Designing a nanobody against a DUF1922 domain-containing protein

How does a binder grip a site that mixes opposite charges with exposed backbone? On the DUF1922 domain-containing protein from a Candidatus Bathyarchaeota archaeon, a loop bearing proline, glutamate and cysteine lies among lysines and arginines. Covering such polar groups strips away their water, so a binder must offer them new partners. All structures and binding outcomes here are computed, and none is measured.

Target: MSKRQFKIYKCPECGRLSLTSSSKSAKCPYCSTVVHLTPSRILARFQNAREASEYLKRLKSRKSEFKML

Starting nanobody: QVQLQESGGGLVQAGGSLRLSCAASGNSVSLYVVGWYRQAPGKERELVASIYRKGNTNYADSVKGRFTISRDNAKNTVYLQMNSLKPEDTAVYYCAARNPGADKYGDDSERDYQYWGQGTQVTVSS

Computed backbone of the complex, before any changes:
């Protein structure tokens, strides 16, 4: 059973959504800000990378969901 | 820390344009995520546009292609250029600012904005 958890989070400095498997912090791939992964910043969690990647792709293609949350 | 003052509102005919200004004082506007909100009578306040410190912008679907948010750090001011105005754009427009880490749930909700201007009225006549 994998110990890794894949998380989708929002960068506080640029507002873009990204995927990470890190537990405590992640470097935003768009603006290089080190983001501390508090529970409120994690939008969704997954046990495998494929599910996480597909979910992120859907969110980015559906712009209205970025504003709602 | 920062005080915000809106200006540029007024009465305009449908199809017209206005540019709202949000002048910041007490601190640099570049330290904040800045948003424009609006509230029409009987409706909830809604996000119109926002600009993050790194320059990324977001827009409500109802204003995309018509409104543009921008920031001029030398003038310590954020602007909302509003083109192709419609009667449904009639509202009080508020400038708001928050620290980048202040969005408790990552959803950029109005509850996360600590600093607000007093608002400027925009009225679009048909």
């Amino acid at each position: 059973m994998s110990k890794r958890q894949f998380k989708i989070y929002k960068c506080p400095e640029c507002g873009r959504l990204s995927l990470t498997s890190s537990s405590k912090s992640a470097k935003c791939p768009y603006c290089s800000t080190v983001v501390h992964l508090t529970p409120s910043r994690i939008l969704a969690r997954f046990q495998n990378a494929r599910e996480a990647s597909e979910y992120l792709k859907r969110l980015k293609s559906r712009k209205s969901e970025f504003k709602m949350l | 820390q920062v005080q915000l003052q809106e200006s540029g509102g007024g009465l305009v005919q449908a199809g017209g344009s206005l540019r709202l200004s949000c002048a910041a004082s007490g601190n640099s506007v570049s330290l904040y995520v800045v948003g424009w909100y609006r509230q029409a009578p009987g409706k909830e306040r809604e996000l119109v546009a926002s600009i993050y410190r790194k320059g990324n912008t977001n827009y409500a679907d109802s204003v995309k292609g018509r409104f543009t948010i921008s920031r001029d750090n030398a003038k310590n001011t954020v602007y909302l250029q509003m083109n192709s105005l419609k009667p449904e754009d009639t509202a009080v427009y508020y400038c708001a600012a928050r620290n980048p880490g202040a969005d408790k749930y990552g959803d950029d909700s109005e509850r996360d904005y600590q600093y607000w201007g007093q608002g400027t009225q925009v009225t679009v006549s048909s």

Numbering runs sequentially along each chain rather than by an antibody scheme. Residues belong to the nanobody unless marked as the target's. Each trial edits the running best, initially the starting design, and is compared with it.

1. Problem: What does Y52E do in CDR2? Solution: The variant ranks worse. Tyr52 hydrogen-bonds to target Lys10 and lies against target Glu13, Cys14 and Gly15, whereas the variant cannot be placed reliably. Glutamate might pair with the lysine, but it probably sacrifices the ring's packing and brings two acids together.

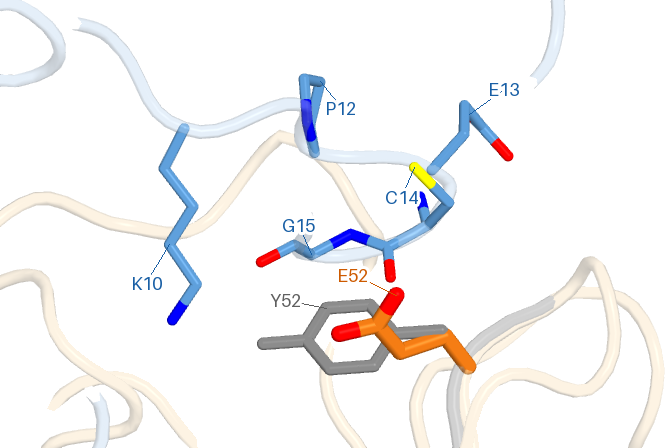
Y52E laid onto the earlier pose, with the old side chain gray, the new one orange, and target Lys10 and Pro12 to Gly15 blue. Throughout, dashed lines are the polar contacts of just the one model drawn; the text goes by what most predictions agree on, which may be fewer bonds.

2. Problem: What about Y52L, together with G101T in CDR3? Solution: The pair is predicted to bind more weakly, with no dependable pose. Leucine lacks the hydroxyl and flat face of Tyr52, while threonine adds bulk where Gly101 only grazes target Pro12 and Arg41. Either edit could be responsible.

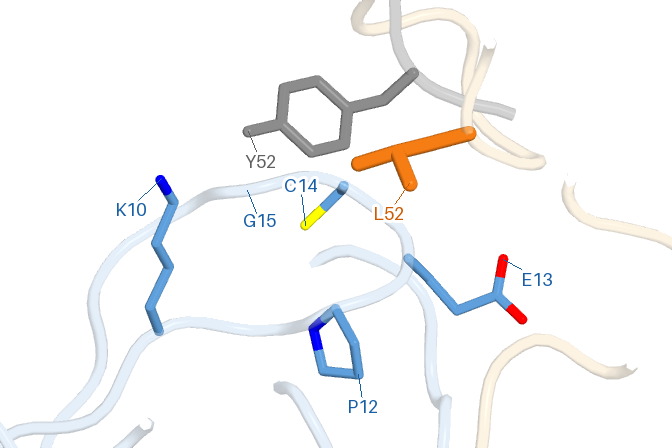
Y52L beside target Lys10 and Pro12 to Gly15.

3. Problem: How does N56F fare in CDR2? Solution: It ranks about the same and is not kept. Asn56 hydrogen-bonds to the target's Arg16 and Cys14 backbone; phenylalanine instead packs against both residues and target Cys31. The pose shifts, and Lys54 gains hydrogen bonds to target Cys31 and Thr33, so gains and losses appear to cancel.

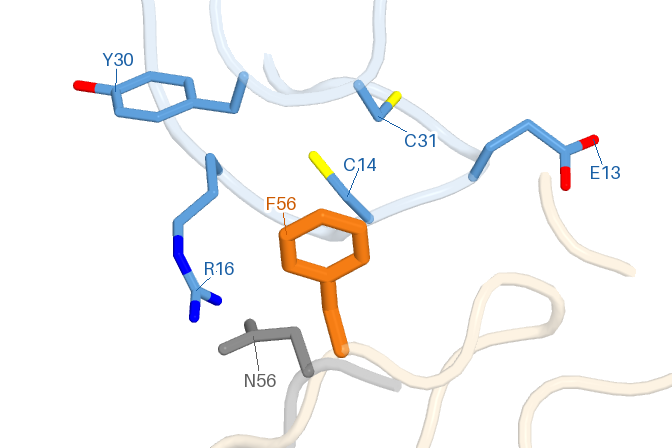
N56F with target Cys14, Arg16 and Cys31.

4. Problem: What follows from R53T in CDR2 with D108M in CDR3? Solution: The design comes out behind in the prediction, its placement uncertain. Arg53 forms a salt bridge with target Glu13, while Asp108 merely brushes target Lys10. Losing the bridge is a plausible cause, though the edits are not separated.

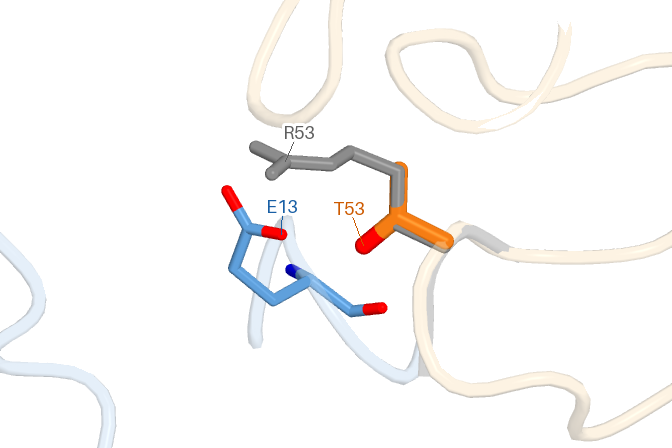
R53T laid onto the earlier pose beside target Glu13.

5. Problem: Does Y59S in CDR2 change anything? Solution: The ranking is essentially unchanged, and Tyr59 stays. Neither side chain holds a steady contact with the target, which may explain the indifference, although Asp103 gains packing against target Lys10.

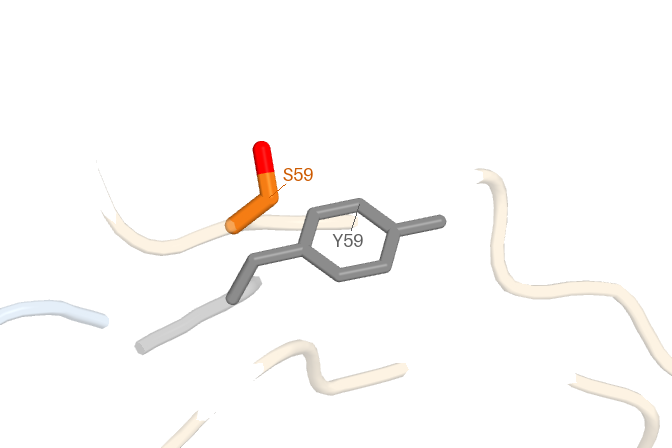
Y59S, with no target residue near enough to draw.

6. Problem: What happens with G101Y in CDR3? Solution: It is predicted to bind more tightly and becomes the running best. Where glycine hardly reaches the target, tyrosine packs against target Pro12 and Glu13 and hydrogen-bonds to the latter. The pose shifts, bringing Asp103 against target Ser40 and Arg41. These gains seem to outweigh lost hydrogen bonds to target Lys10 and Arg16.

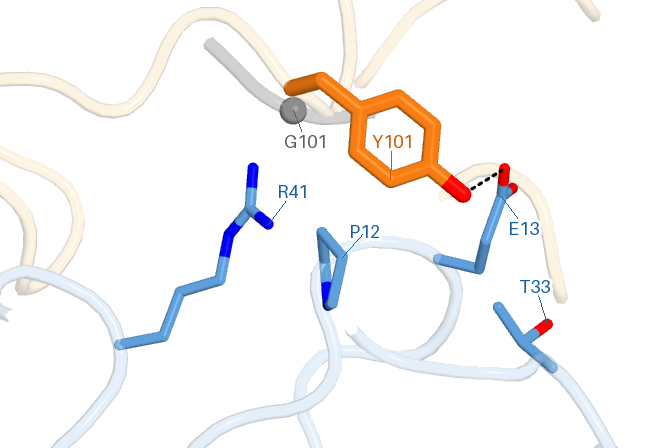
G101Y with target Pro12, Glu13 and Arg41.

7. Problem: How does Y52R compare? Solution: It ranks worse. Arginine still covers target Glu13 to Gly15 and hydrogen-bonds to the backbone of target Pro12, but its charge sits near target Lys10. Arg53 and Lys54 also lose their backbone hydrogen bonds with target Glu13, suggesting that repulsion unsettles the loop.

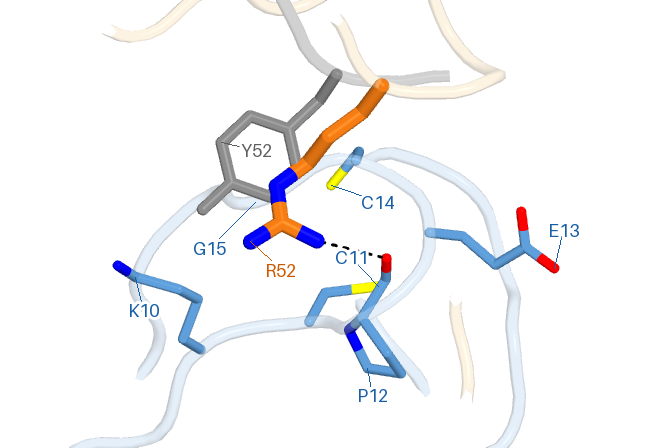
Y52R beside target Lys10 to Gly15.

8. Problem: What comes of K54V in CDR2 with D103R in CDR3? Solution: Predicted binding is far weaker, and no pose is trustworthy. Valine is shorter than Lys54, which lies along target Glu13, Cys14 and Cys31. Arginine replaces the acid that pairs with target Arg41. Lost packing and charge repulsion may both contribute.

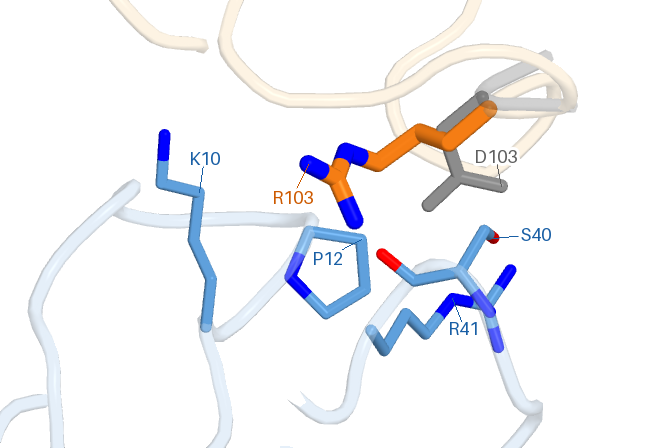
D103R laid onto the earlier pose near target Ser40 and Arg41.

9. Problem: What if Y52L accompanies Y101F? Solution: The pair falls far behind in the prediction and finds no convincing placement. Leucine removes the ring covering target Pro12 to Gly15, and phenylalanine lacks the hydroxyl that Tyr101 can offer target Glu13. This trial cannot divide the blame.

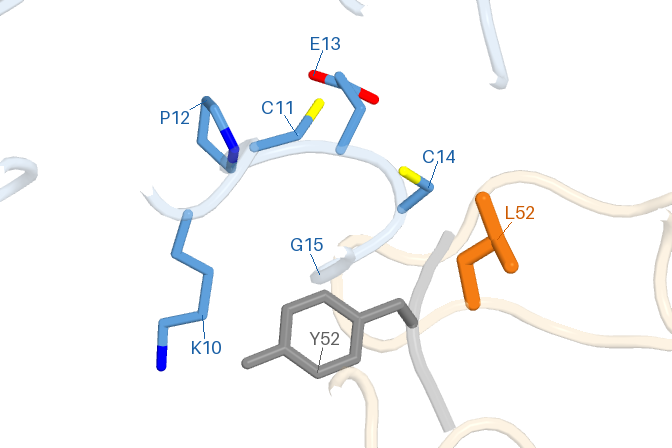
Y52L with target Lys10 to Gly15.

10. Problem: And Y52L alone? Solution: It too ranks far worse, again without a reliable pose. This edit therefore suffices for a large loss, leaving the effect of Y101F unknown. A branched hydrophobic side chain apparently cannot replace tyrosine's flat ring over target Pro12 to Gly15.

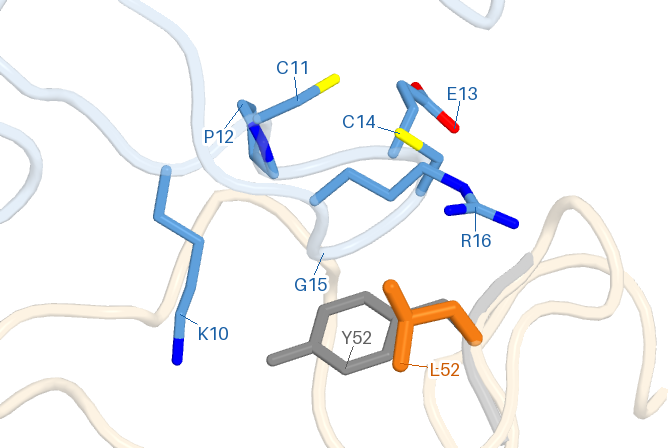
Y52L laid onto the earlier pose beside target Lys10 to Arg16.

11. Problem: Where do Y59F and Y101D lead? Solution: The variant is predicted to bind more weakly. Asp101 bridges to target Arg41 but gives up tyrosine's contacts with target Pro12 and Glu13. As the pose shifts, Asp103 loses its hydrogen bond to target Ser40 and pairs with target Lys10. Position 59 stays marginal, so the new bridges seem a poor exchange for the ring.

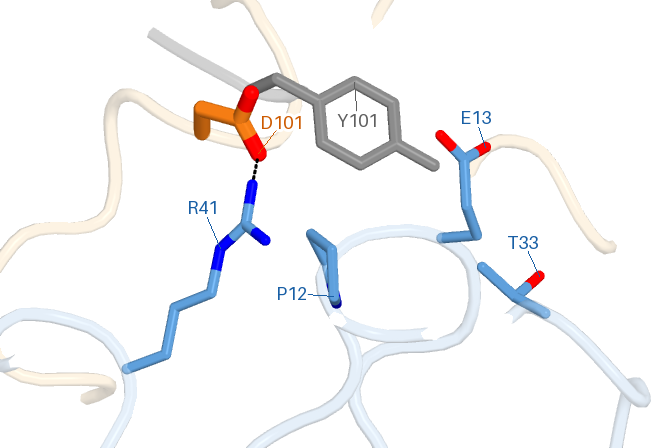
Y101D with target Pro12, Glu13 and Arg41.

12. Problem: What do P100S and D107G do in CDR3? Solution: They come out ahead in the prediction, and both are kept. Pro100 rests on target Pro12, whereas serine packs against and hydrogen-bonds to target Glu13. The bridge from Asp107 to target Lys10 disappears, but Asp108 takes it over and the Gly106 backbone bonds to that lysine. Either edit may free the loop to rearrange.

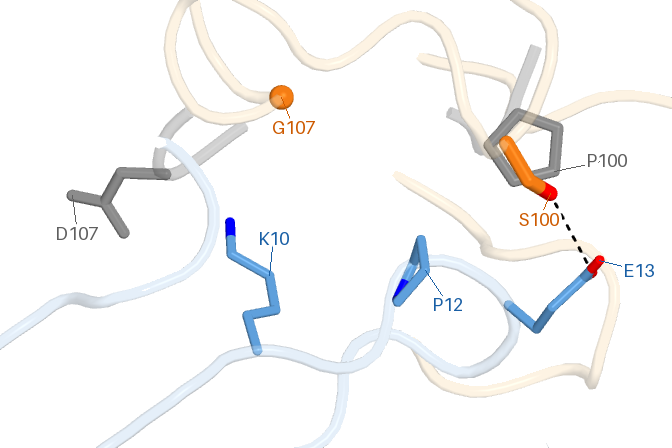
P100S and D107G with target Lys10, Pro12 and Glu13.

13. Problem: How about V33I in CDR1 with D103E? Solution: The result ranks far worse. Position 33 only skims target Pro12 either way. Glu103 keeps the bridge to target Arg41, but a different hydrogen bond replaces the backbone one to target Ser40, and Tyr101 loses its bond to target Glu13 and packing on target Pro12. The longer acid may displace CDR3, though V33I could contribute.

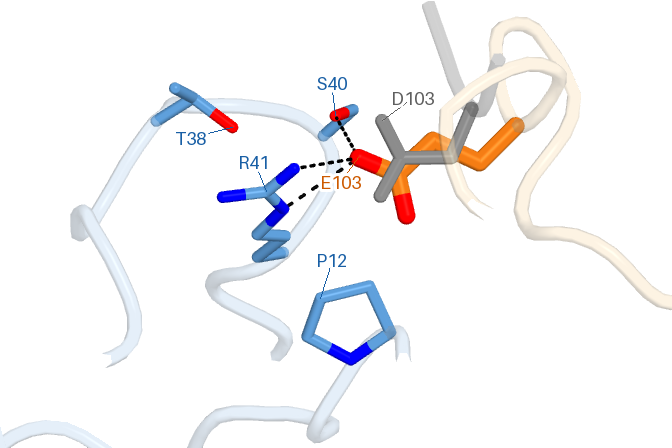
D103E near target Pro12, Ser40 and Arg41.

14. Problem: What is the effect of Y52M with R53P? Solution: Binding is predicted to be much weaker, with the pose unresolved. The edits remove both the ring over target Pro12 to Gly15 and the salt bridge to target Glu13. Proline also restricts the backbone and may distort CDR2.

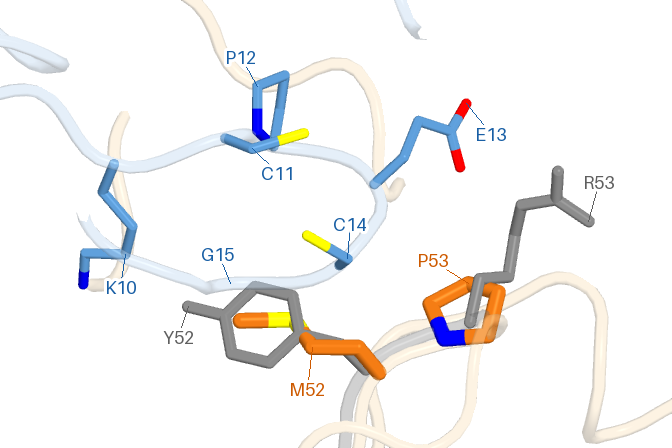
Y52M and R53P laid onto the earlier pose beside target Lys10 to Gly15.

15. Problem: How do N58D and Y59W fare in CDR2? Solution: The pair ranks better and joins the running best. Asn58 and Tyr59 scarcely reach the target, but Asp58 forms a salt bridge with target Lys63 and Trp59 packs against target Lys67. An acid suits a lysine's charged tip and a broad ring its hydrocarbon stem, so either could help. Tyr52 also regains its hydrogen bond to target Lys10.

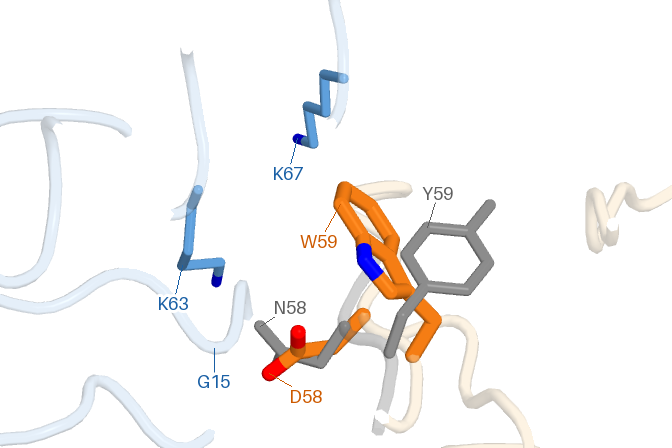
N58D and Y59W with target Lys63 and Lys67.

16. Problem: What results from K54Y with Y101D? Solution: This variant comes out behind in the prediction. Tyr54 retains packing against target Glu13, Cys14 and Cys31 but loses the backbone hydrogen bond to that glutamate. Asp101 abandons target Pro12 and Glu13 and only brushes target Arg41. Either loss could matter.

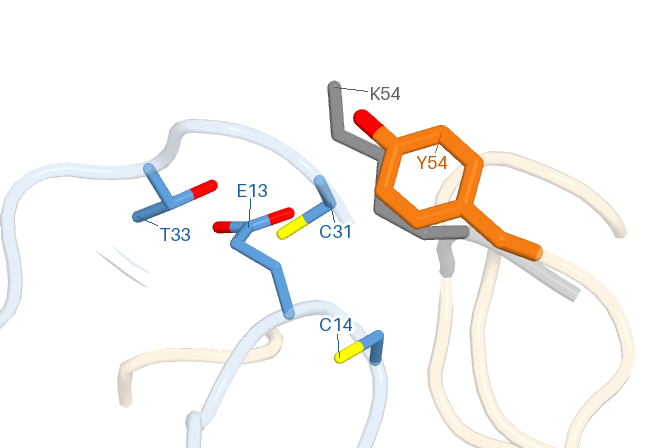
K54Y with target Glu13, Cys14 and Cys31.

17. Problem: What does S100I do? Solution: It ranks far worse. Isoleucine packs against target Pro12 and Glu13 but cannot make serine's hydrogen bond to the latter. Backbone bonds from Arg53 to target Glu13 and Gly106 to target Lys10 also vanish, suggesting that its bulk disturbs both loops.

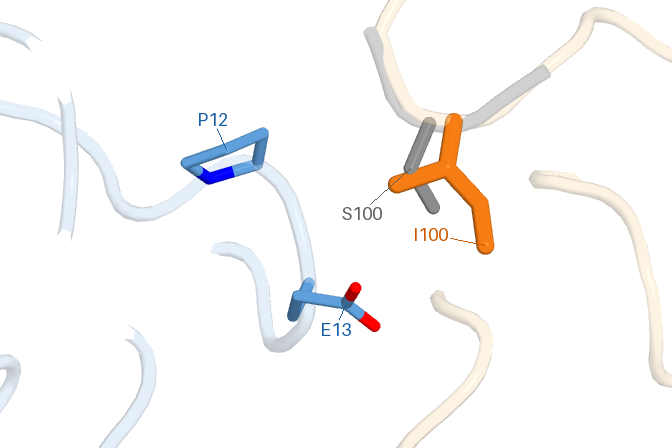
S100I beside target Pro12 and Glu13.

18. Problem: And S100R with K104R, both in CDR3? Solution: They are predicted to bind more weakly. Arg100 gains a salt bridge to target Glu13, yet Arg53 and Lys54 lose their backbone bonds to it. Position 104 hardly touches target Ser40 either way, so crowding around the glutamate is a likely explanation.

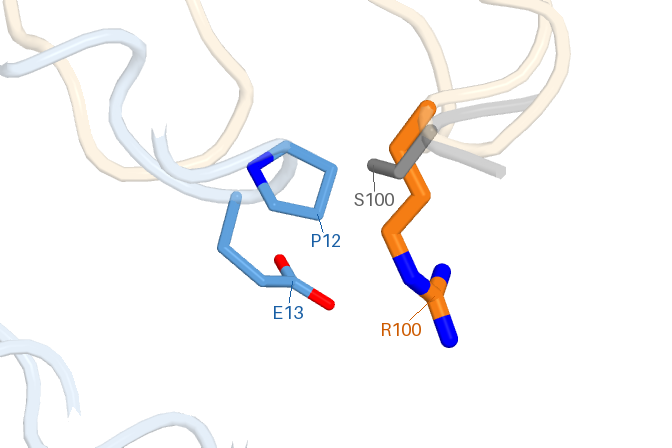
S100R beside target Pro12 and Glu13.

19. Problem: What does D103E do alone? Solution: It lands far behind in the prediction, without any help from V33I. The bridge to target Arg41 survives, but the backbone bond to target Ser40 goes, as does that from Gly106 to target Lys10. With charge unchanged, side-chain length appears decisive.

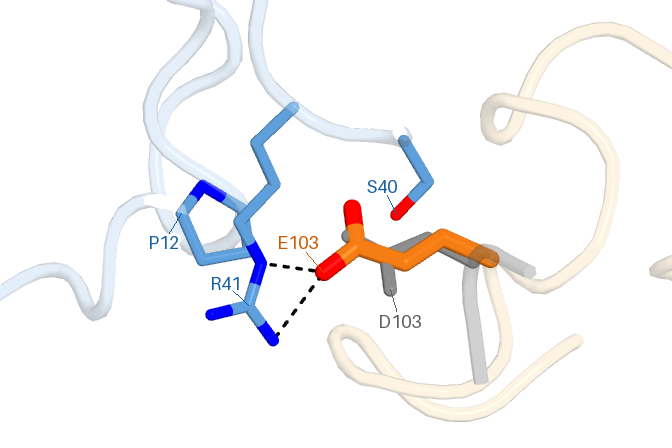
D103E with target Pro12, Ser40 and Arg41.

The overall best is the design from trial 15, carrying N58D, Y59W, P100S, G101Y and D107G. It ranks far better than the start, and its predicted interface is moderately confident.

Final nanobody: QVQLQESGGGLVQAGGSLRLSCAASGNSVSLYVVGWYRQAPGKERELVASIYRKGNTDWADSVKGRFTISRDNAKNTVYLQMNSLKPEDTAVYYCAARNSYADKYGGDSERDYQYWGQGTQVTVSS

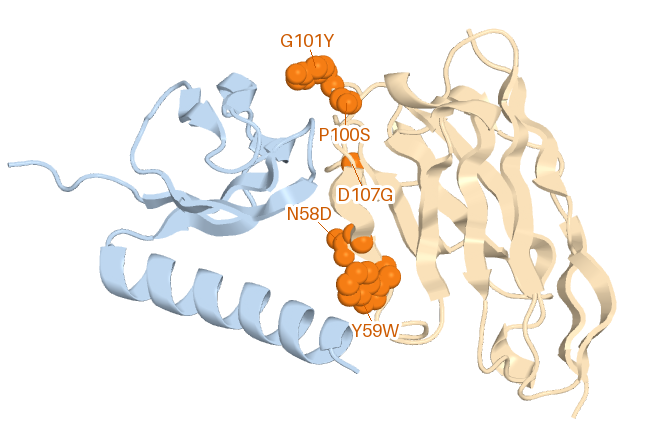
The final complex, with the target pale blue, the binder pale orange and side chains that differ from the start as orange spheres.

What, then, does this target want? The predictions favor surrounding target Glu13 and its neighbors with tyrosines at 52 and 101, a small hydrogen-bonding residue at 100, the charge of Arg53, and the backbones of Arg53 and Lys54. Around that core, they favor aspartates at 58, 103 and 108 facing target Lys63, Arg41 and Lys10 respectively, with Trp59 against target Lys67, although the edits at 58 and 59 succeed as an unseparated pair, as do those at 100 and 107. Position 56 tolerates asparagine or phenylalanine. The predictions argue against non-aromatic replacements at 52, bulk at 100, aspartate at 101, a longer side chain at 103, and new salt bridges bought at the cost of backbone hydrogen bonds.